# Designing an antibody against an endonuclease domain-containing protein

A tryptophan on the target's last helix marks this site, with hydrophobic residues beside it and acidic side chains along the same helix. The target is an endonuclease domain-containing protein from Alphaproteobacteria, and the binder is an antibody Fv. Nothing here is measured: structures are predicted, and each effect on binding is judged from a model's score for the interface.

Target: MRSNPTEAEAIMWRVLRDRRLAGYKFRRQVPIGPFIADFVCYQARLIIELDGSQHTGSLYDAARDAELRRRGFDILRVYNSELFANREGVLDAVWVRVGGEGV

Starting Fv: VH: QVQLQQSGAELVKPGASVKLSCTPSGFTLKKGIFQWVKQRPEQGLEWIGRIFPVFGLIKYDPKFQGKATITADTSSNTAYLQLSSLTSEDTAVYYCASRPWRGRSGYFLAYWGQGTTVTVSS VL: DIEMTQSPSSLGVSVGEKVTMSCKSSQNLFSRLYEADMLAWYQQKPGQSPKLLIYWASSRYSGVPDRFTGTGSGTDFTLTISSVKAEDLAVYYCQQDYSTVGTFGAGTKLELK

Predicted structure:
């Protein structure tokens, strides 16, 4: 069950939903092992994490990121303030991480 | 091989408008970020604006808001710069420049068009 | 609003000499998203379009001779030509792409004696 999105999550989802980014399919609030990822693209093996996302158990970010990387994911962590102040730069970073080519 | 082909030179009268084109070859318009740069005779480079076709995002330097209109037509694979209400201050070479999407090895403005000379004469 | 200041405005050198030129920004250009300084250097020879030399402050673009070196971080950046050649006569521009407006410096004109 998805919680109500923050403003930052809503802005990001508006860009990512419905294969709007070069045909890549993103999903939100995705269980991966013991973790819940904010946004995932399986085709690009990319996880996008927003600053201030709710984390269960107060897990250390380094241990969490290491496990997600062991599972084959690249992780792009974005502060909400970066998204508000530099939306184009954040979206460019996402596009670069997916490889820039459509599916 | 990547090239940016720009439209030919323009001789225009004050008060008119002009629309310049930039057509990539070697990649498609929606696979790049396109920027327009102005250079007056013997002057430096001035950034006009950028279009990010994948996201439909357009940004202008505030100095060019109201003067410049940047568009892209994905069906013709062409980016455009329209300049309105031309004055002698608009006499310049206008460059199209691009960063195509090549994964994590993205570059600033790796590809430049040949430039289009616009001359505004009374 | 990021201002880019290049110095000197012009520089005269002899072939074989080492040249340095400065680019300073009004703000820190380091991007956590790219883990890089969002600073590029361009060369523009007379009558030609600009050409990319250096991106991310210090990465040499493909085909650029290794005599061109970018250094610096944050707000202070330097382009160095280790041994100037006659074909290096050009104006050199820095550009920031940290903000949504890609500001250029005013340029440094390299003149050979």
């Amino acid at each position: 069950m998805r919680s109500n999105p923050t403003e930052a999550e809503a802005i990001m989802w508006r860009v990512l939903r419905d294969r709007r980014l070069a045909g890549y399919k993103f999903r939100r609030q995705v269980p991966i092992g013991p973790f819940i990822a904010d946004f995932v693209c399986y085709q690009a093996r990319l996880i996008i994490e927003l600053d201030g996302s709710q984390h269960t158990g107060s897990l250390y970010d380094a241990a969490r990121d290491a496990e997600l990387r062991r599972r084959g994911f690249d992780i792009l962590r974005v502060y909400n303030s970066e998204l508000f102040a530099n939306r184009e730069g954040v979206l460019d970073a996402v596009w670069v991480r997916v490889g820039g080519e459509g599916v | 091989q990547v090239q940016l082909q720009q439209s030919g030179a323009e001789l225009v009268k004050p008060g008119a408008s002009v629309k310049l084109s930039c057509t990539p070859s070697g990649f498609t318009l929606k696979k790049g970020i396109f920027q327009w740069v102005k250079q007056r005779p013997e002057q430096g480079l001035e950034w006009i604006g950028r279009i990010f076709p994948v996201f439909g995002l357009i940004k202008y330097d505030p100095k060019f808001q109201g003067k410049a209109t940047i568009t892209a037509d994905t069906s013709s694979n062409t980016a455009y710069l329209q300049l309105s209400s031309l004055t002698s201050e608009d006499t310049a070479v206008y460059y199209c420049a691009s960063r195509p999407w090549r994964g994590r090895s993205g570059y600033f403005l790796a590809y430049w068009g040949q430039g289009t000379t616009v001359t505004v004469s009374s | 609003d990021i201002e880019m200041t290049q110095s000197p405005s012009s520089l005269g050198v002899s072939v074989g000499e080492k040249v340095t030129m400065s680019c300073k920004s009004s703000q820190n250009l380091f991007s956590r998203l790219y883990e890089a300084d969002m600073l590029a250097w361009y060369q523009q020879k007379p009558g030609q379009s600009p050409k990319l030399l250096i991106y991310w402050a210090s990465s040499r673009y493909s085909g650029v001779p290794d005599r061109f070196t970018g250094t610096g971080s944050g707000t202070d950046f330097t382009l160095t030509i280790s041994s100037v050649k006659a074909e290096d006569l050009a104006v050199y521009y820095c550009q920031q792409d940290y903000s949504t407006v890609g500001t250029f410096g005013a340029g440094t004109k390299l003149e050979l004696k």

The prefixes H: and L: mark the antibody's heavy and light chains, and unprefixed residues belong to the target. Numbering is sequential along each chain. Each mutant is built on the running best and compared with it.

At the start, H:Phe52, H:Val54, H:Phe55 and H:Trp101 gather around Trp95, while H:Arg50 and H:Arg99 form salt bridges with Glu88 and Asp92. CDR-L1 reaches from the helix to a neighbouring strand.

## The helix face from Arg87 to Val96

The first mutant is L:Y34F. The CDR-L1 tyrosine lies against Asp92, Ala93 and Val96, with hydrogen bonds to Asp92 and the Ala93 backbone. The edit is predicted to strengthen binding and becomes the running best. Phenylalanine keeps the packing without those bonds, and H:Leu57 now touches Glu88. The ring seems to be the useful part, perhaps because the hydroxyl's bonds do not repay the cost of taking it out of water.

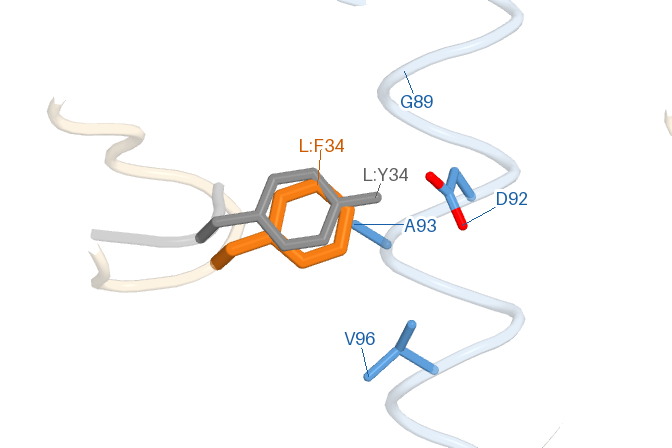
L:Y34F beside Asp92, Ala93 and Val96, with the old side chain gray, the new one orange and the target blue. In every panel, a dashed line is a polar contact in that particular model; some don't hold up in repeat predictions, and the text doesn't count them.

Next comes H:L57R + H:P100I + H:Y107F + L:T100S. H:Leu57 in CDR-H2 rests on Glu88, the two CDR-H3 residues have no steady target contact, and L:Thr100 in CDR-L3 grazes Asn86. The predicted effect is positive, and all four edits carry forward. H:Arg57 forms a salt bridge with Glu88 and packs against Arg87 despite their like charges. L:Ser100 touches Glu88 and hydrogen-bonds to Asn86 and the Gly89 backbone, while the CDR-H3 pair still makes no steady contact. Elsewhere, H:Arg50 gains a bridge to Asp92 and L:Tyr98 a backbone bond to Asn86. The added polar pairing may explain the gain, but this mutant cannot divide the credit.

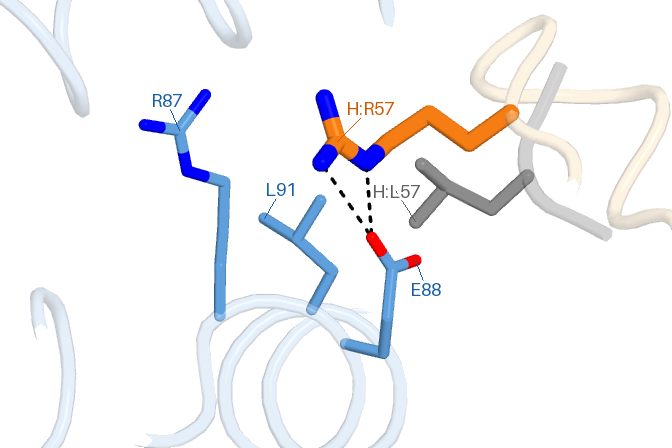
H:L57R with Arg87, Glu88 and Leu91.

H:W101K replaces the CDR-H3 tryptophan that sits on Trp95 and Val96. It is predicted to weaken binding and is dropped. The lysine leaves both residues for Gly100 and Glu101, hydrogen-bonding to the Gly100 backbone. A polar contact on that tail is probably poor compensation for a broad ring covering the helix.

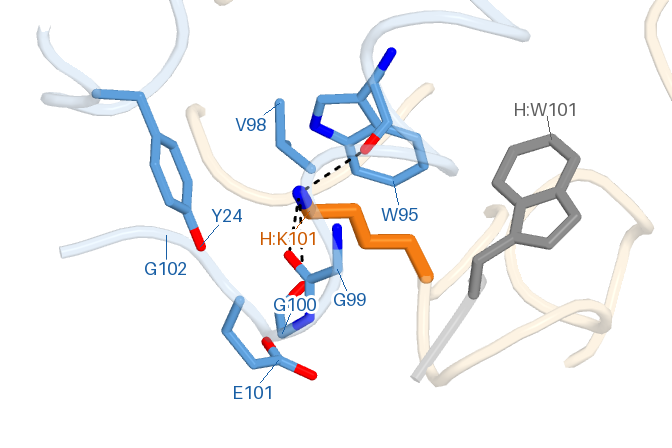
H:W101K with Trp95, Gly100 and Glu101.

H:R57E reverses the charge of the residue that bridges to Glu88 and lies against Arg87. This mutant is far inferior by the score. The glutamate does pair with Arg87 and touch Leu91, but the Glu88 bridge is gone, as is the one from H:Arg104 to Asp74. Glu88 appears to be the more valuable partner, and a second acid beside it may be repelled.

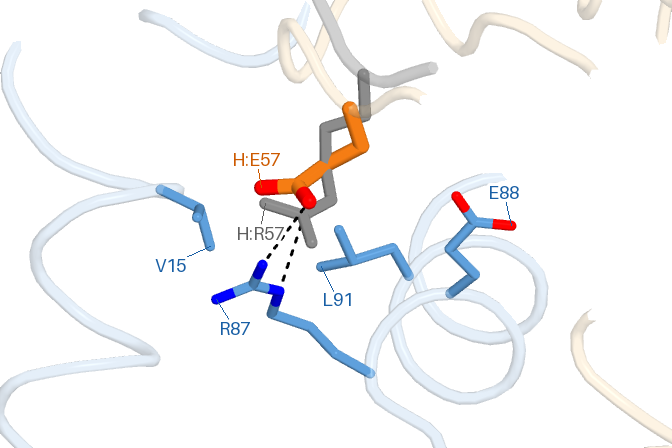
H:R57E with Arg87, Glu88 and Leu91.

## The rim of the site

In CDR-L1, L:R32G removes a side chain that hydrogen-bonds to the Arg77 backbone, lies on Tyr79 and forms a salt bridge with Glu82. The edit is predicted to impair binding severely. Glycine makes no steady contact, so this edge likely loses an anchor, and the loop may also become more flexible.

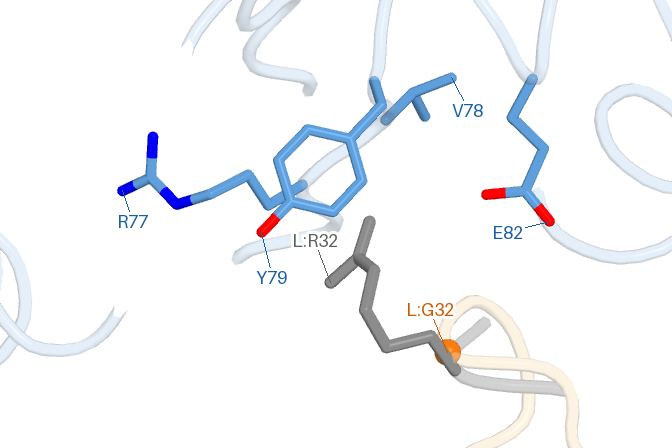
L:R32G with Arg77, Tyr79 and Glu82.

H:K31D changes a CDR-H1 lysine that only brushes Trp95 and Glu101. The predicted effect is negative. Aspartate still grazes Trp95 but no longer Glu101, and H:Arg104 loses its contacts with Asp74 and Arg97. Repulsion from Glu101 is a plausible cause, since charges act without close packing.

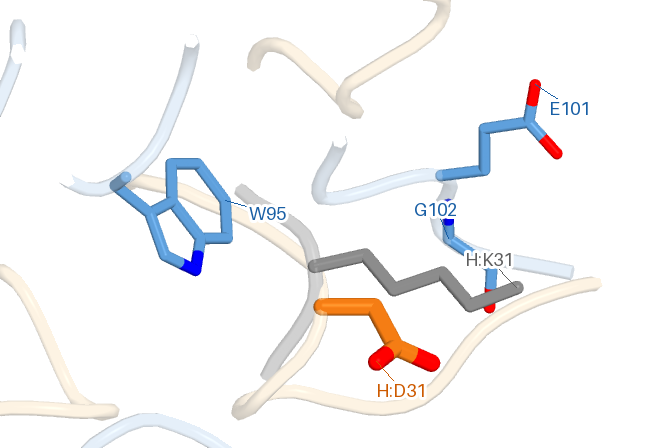
H:K31D with Trp95 and Glu101.

L:Y98R alters a CDR-L3 residue whose contact is a backbone hydrogen bond to Asn86. It is predicted to be neutral, and the running best stays. Arginine makes only a glancing contact with Asn86, which suggests that neither the bond nor the tyrosine ring contributes much.

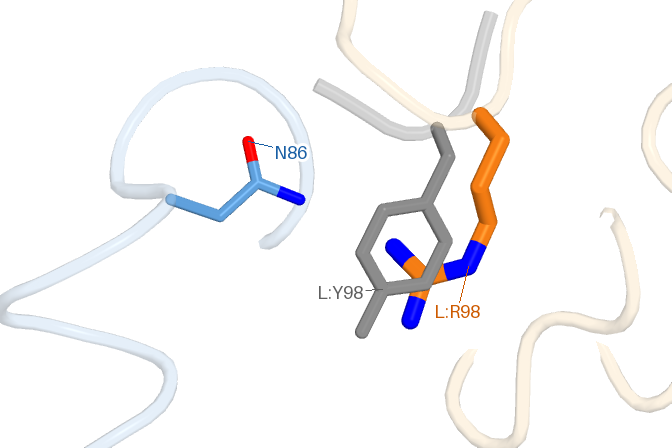
L:Y98R next to Asn86.

With L:L33K, the residue replaced is a leucine tucked against Val78, Glu82, Val90 and Ala93. The edit is predicted to be strongly deleterious. No reliable pose emerges, so the lysine's contacts are unknown. Burying a charge among two valines and an alanine is probably too costly, even with Glu82 nearby.

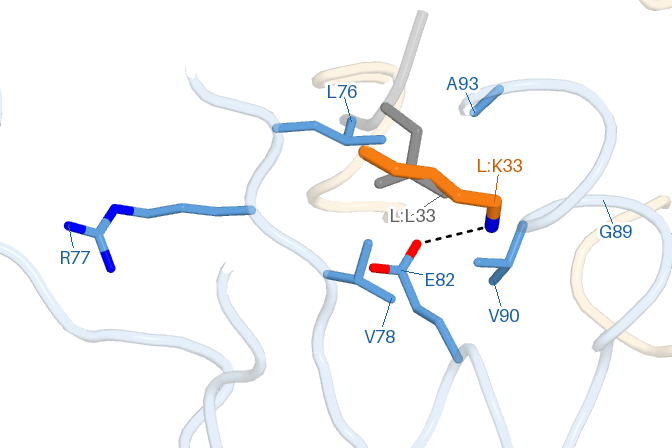
L:L33K with Val78, Glu82, Val90 and Ala93.

## Side chains facing Glu88, Glu82 and Trp95

H:R57L restores the starting leucine in place of the arginine that contacts Arg87 and Glu88. It is predicted to weaken binding sharply. Leucine touches only Arg87, and L:Ser100 loses its bonds to Asn86 and Gly89. This reversion isolates one of the four edits adopted together and shows that the arginine matters in this background. With both glutamate and leucine faring badly, a positive charge reaching Glu88 is the likely requirement.

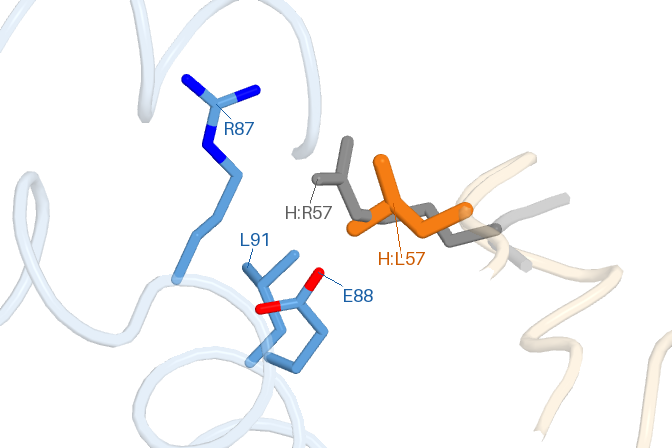
H:R57L with Arg87, Glu88 and Leu91.

The next mutant is H:V54K + H:R57L + H:W101R + L:R32S. H:Val54 touches Trp95, H:Arg57 bridges to Glu88, H:Trp101 covers Trp95 and Val96, and L:Arg32 holds Arg77, Tyr79 and Glu82. The combination is far inferior by the score, and the model cannot place the antibody with confidence. Removing two salt bridges while crowding Trp95 with charges could explain this, though no single edit can be blamed.

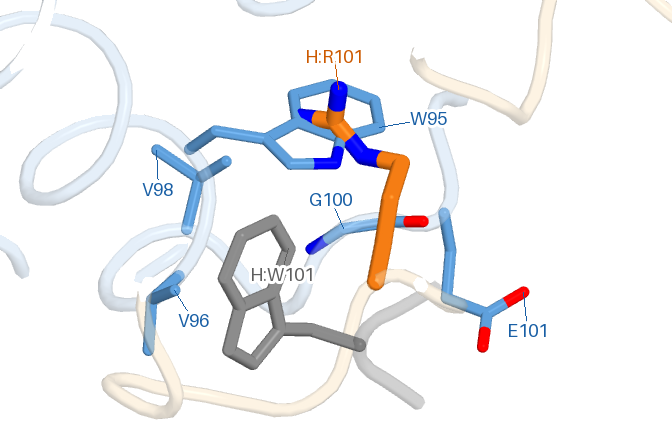
H:W101R, with the mutant laid onto the earlier design's pose, near Trp95, Val96 and Glu101.

L:R32K keeps the positive charge at the position contacting the Arg77 backbone, Tyr79 and Glu82. It is predicted to impair binding, though less than glycine does. Lysine retains the Tyr79 packing but neither polar contact. Arginine's longer reach and branched tip probably let it serve both partners at once, which charge alone cannot do.

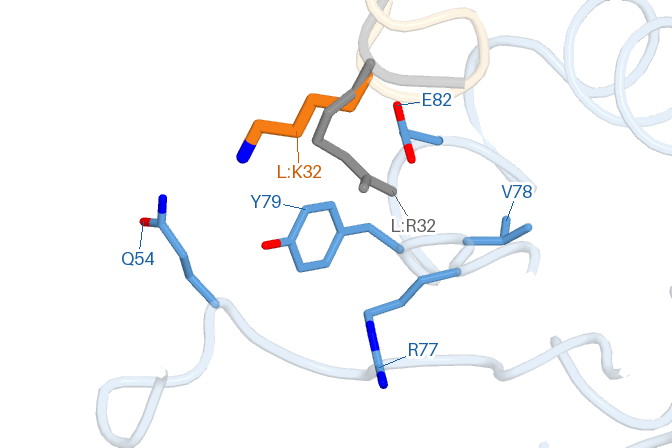
L:R32K with Arg77, Tyr79 and Glu82.

H:W101L puts a smaller hydrophobic residue where the tryptophan meets Trp95 and Val96. The predicted effect is strongly negative. Leucine touches both and adds Gly99, while L:Ser100 loses its Asn86 bond. Taken with the lysine result, this suggests that the size and flat shape of the ring matter. The contacts do not explain why leucine fares worse than lysine.

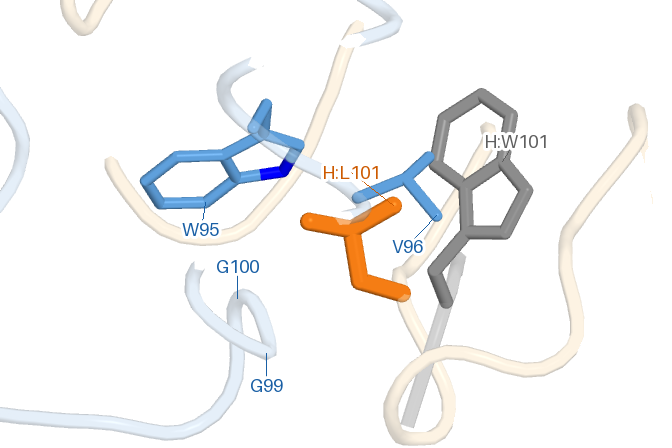
H:W101L with Trp95, Val96 and Gly99.

## CDR-H3 and the loops around Asp92

H:F108I changes a CDR-H3 residue with no steady target contact. It is predicted to improve binding and becomes the running best. Isoleucine does not engage the target either, but H:Lys31 gains a backbone hydrogen bond with Trp95, H:Val54 reaches Ala22 and H:Phe55 settles on Trp95. Meanwhile, the H:Arg50 bridge to Asp92, the H:Arg104 bridge to Asp74 and the L:Ser100 bond to Asn86 disappear. The effect is presumably indirect, with repacking inside the antibody seating the heavy chain better around Trp95.

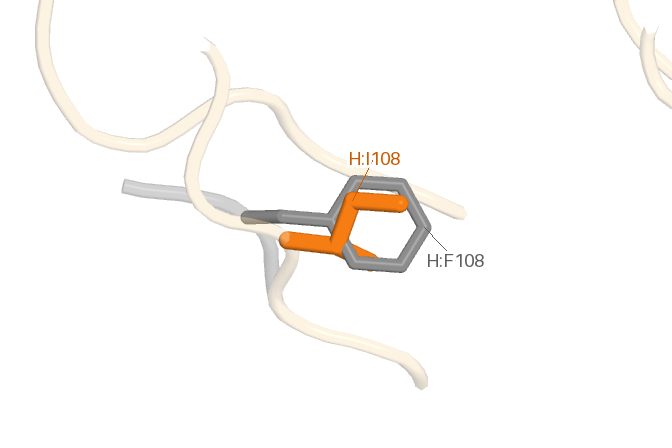
H:F108I, with no target residue close enough to be drawn.

In L:F34M + L:D97M + L:S99L + L:S100D, all the edits fall on the light chain. L:Phe34 lies on Asp92, Ala93 and Val96, and L:Asp97 sits near the like-charged Asp92. L:Ser99 hydrogen-bonds to Asn86, while L:Ser100 touches Glu88 and bonds to Asp92. The set is predicted to be highly deleterious. L:Met34 loses Asp92, L:Met97 has no steady contact, L:Leu99 merely skims Asn86 and L:Asp100 touches only Glu88. The heavy chain's recent gains at Trp95 and Ala22 also vanish, although two salt bridges return. Lost hydrogen bonds and a new acid beside Glu88 may outweigh any relief of repulsion at Asp92, but the edits cannot be separated.

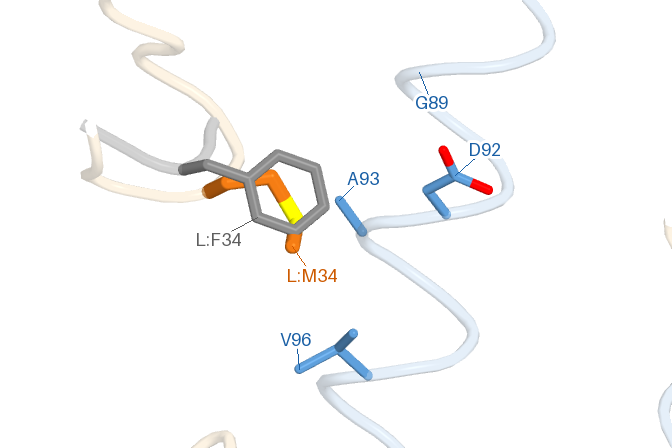
L:F34M with Asp92, Ala93 and Val96.

H:V54I + H:K59R + H:R99A + L:F34Y spans both chains. H:Val54 packs against Leu21, Ala22 and Trp95, H:Lys59 touches Glu88, H:Arg99 bridges to Asp92, and L:Phe34 covers Asp92, Ala93 and Val96. This mutant is predicted to weaken binding greatly. The pose shifts, leaving H:Ile54 and H:Ala99 without steady contacts and L:Tyr34 on Ala93 alone. H:Arg59 and H:Arg57 form bridges to Glu88 and Asp92 respectively, but H:Arg50 loses Glu88 and H:Phe55 loses Val15. Rearranged salt bridges apparently cannot make up for the lost packing, and which edit drives the shift is unresolved.

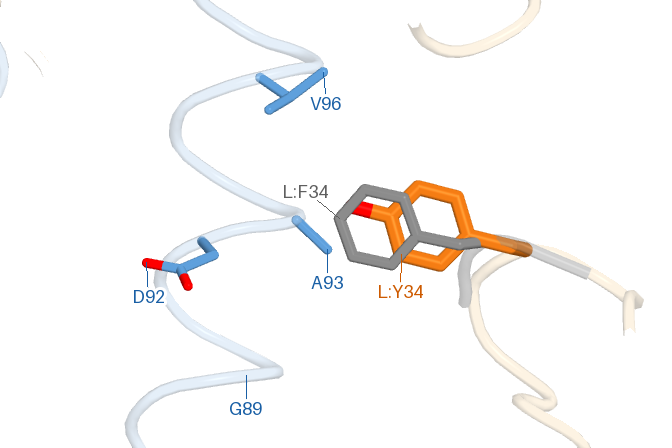
L:F34Y with Asp92, Ala93 and Val96.

## The resulting design and its site

The best design overall carries H:L57R + H:P100I + H:Y107F + H:F108I + L:Y34F + L:T100S. It is far superior to the start by the score, and its interface is predicted with confidence.

Final Fv: VH: QVQLQQSGAELVKPGASVKLSCTPSGFTLKKGIFQWVKQRPEQGLEWIGRIFPVFGRIKYDPKFQGKATITADTSSNTAYLQLSSLTSEDTAVYYCASRIWRGRSGFILAYWGQGTTVTVSS VL: DIEMTQSPSSLGVSVGEKVTMSCKSSQNLFSRLFEADMLAWYQQKPGQSPKLLIYWASSRYSGVPDRFTGTGSGTDFTLTISSVKAEDLAVYYCQQDYSSVGTFGAGTKLELK

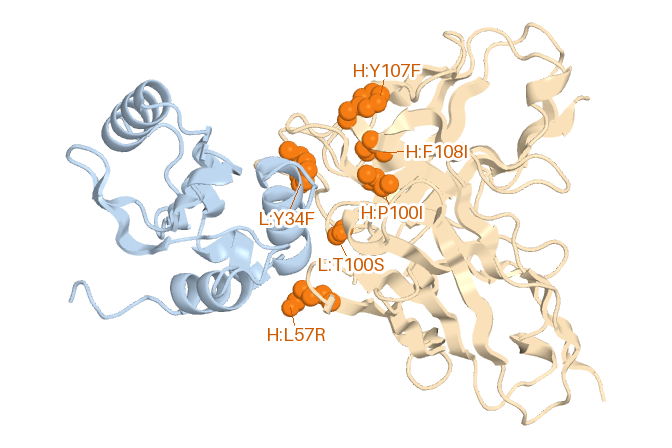
The final complex, with the target pale blue, the binder pale orange and the side chains that differ from the start as orange spheres.

The predictions favor hydrophobic cover for the helix and its neighbours. H:Phe52, H:Val54 and H:Phe55 surround Trp95, though none is tested alone. Position H:101 does best with tryptophan, which ends up against Asp92 and Val96. L:34 prefers phenylalanine to tyrosine, and leucine suits L:33 against Val78, Val90 and Ala93. Behind the interface, isoleucine is favored over phenylalanine at H:108.

Around that cover, the predictions favor positive side chains that reach the target's acids. The clearest cases are arginine at H:57 for Glu88 and at L:32 for Glu82 and the adjoining strand. H:Lys31 pairs with Glu101, and H:Arg50 and H:Arg99 keep their bridges to Glu88 and Asp92. L:98 tolerates at least arginine. The changes to avoid, by these predictions, are acids at H:31 or H:57, a charge at L:33, and smaller stand-ins for H:Trp101 or L:Arg32, even those that keep the hydrophobicity or the charge.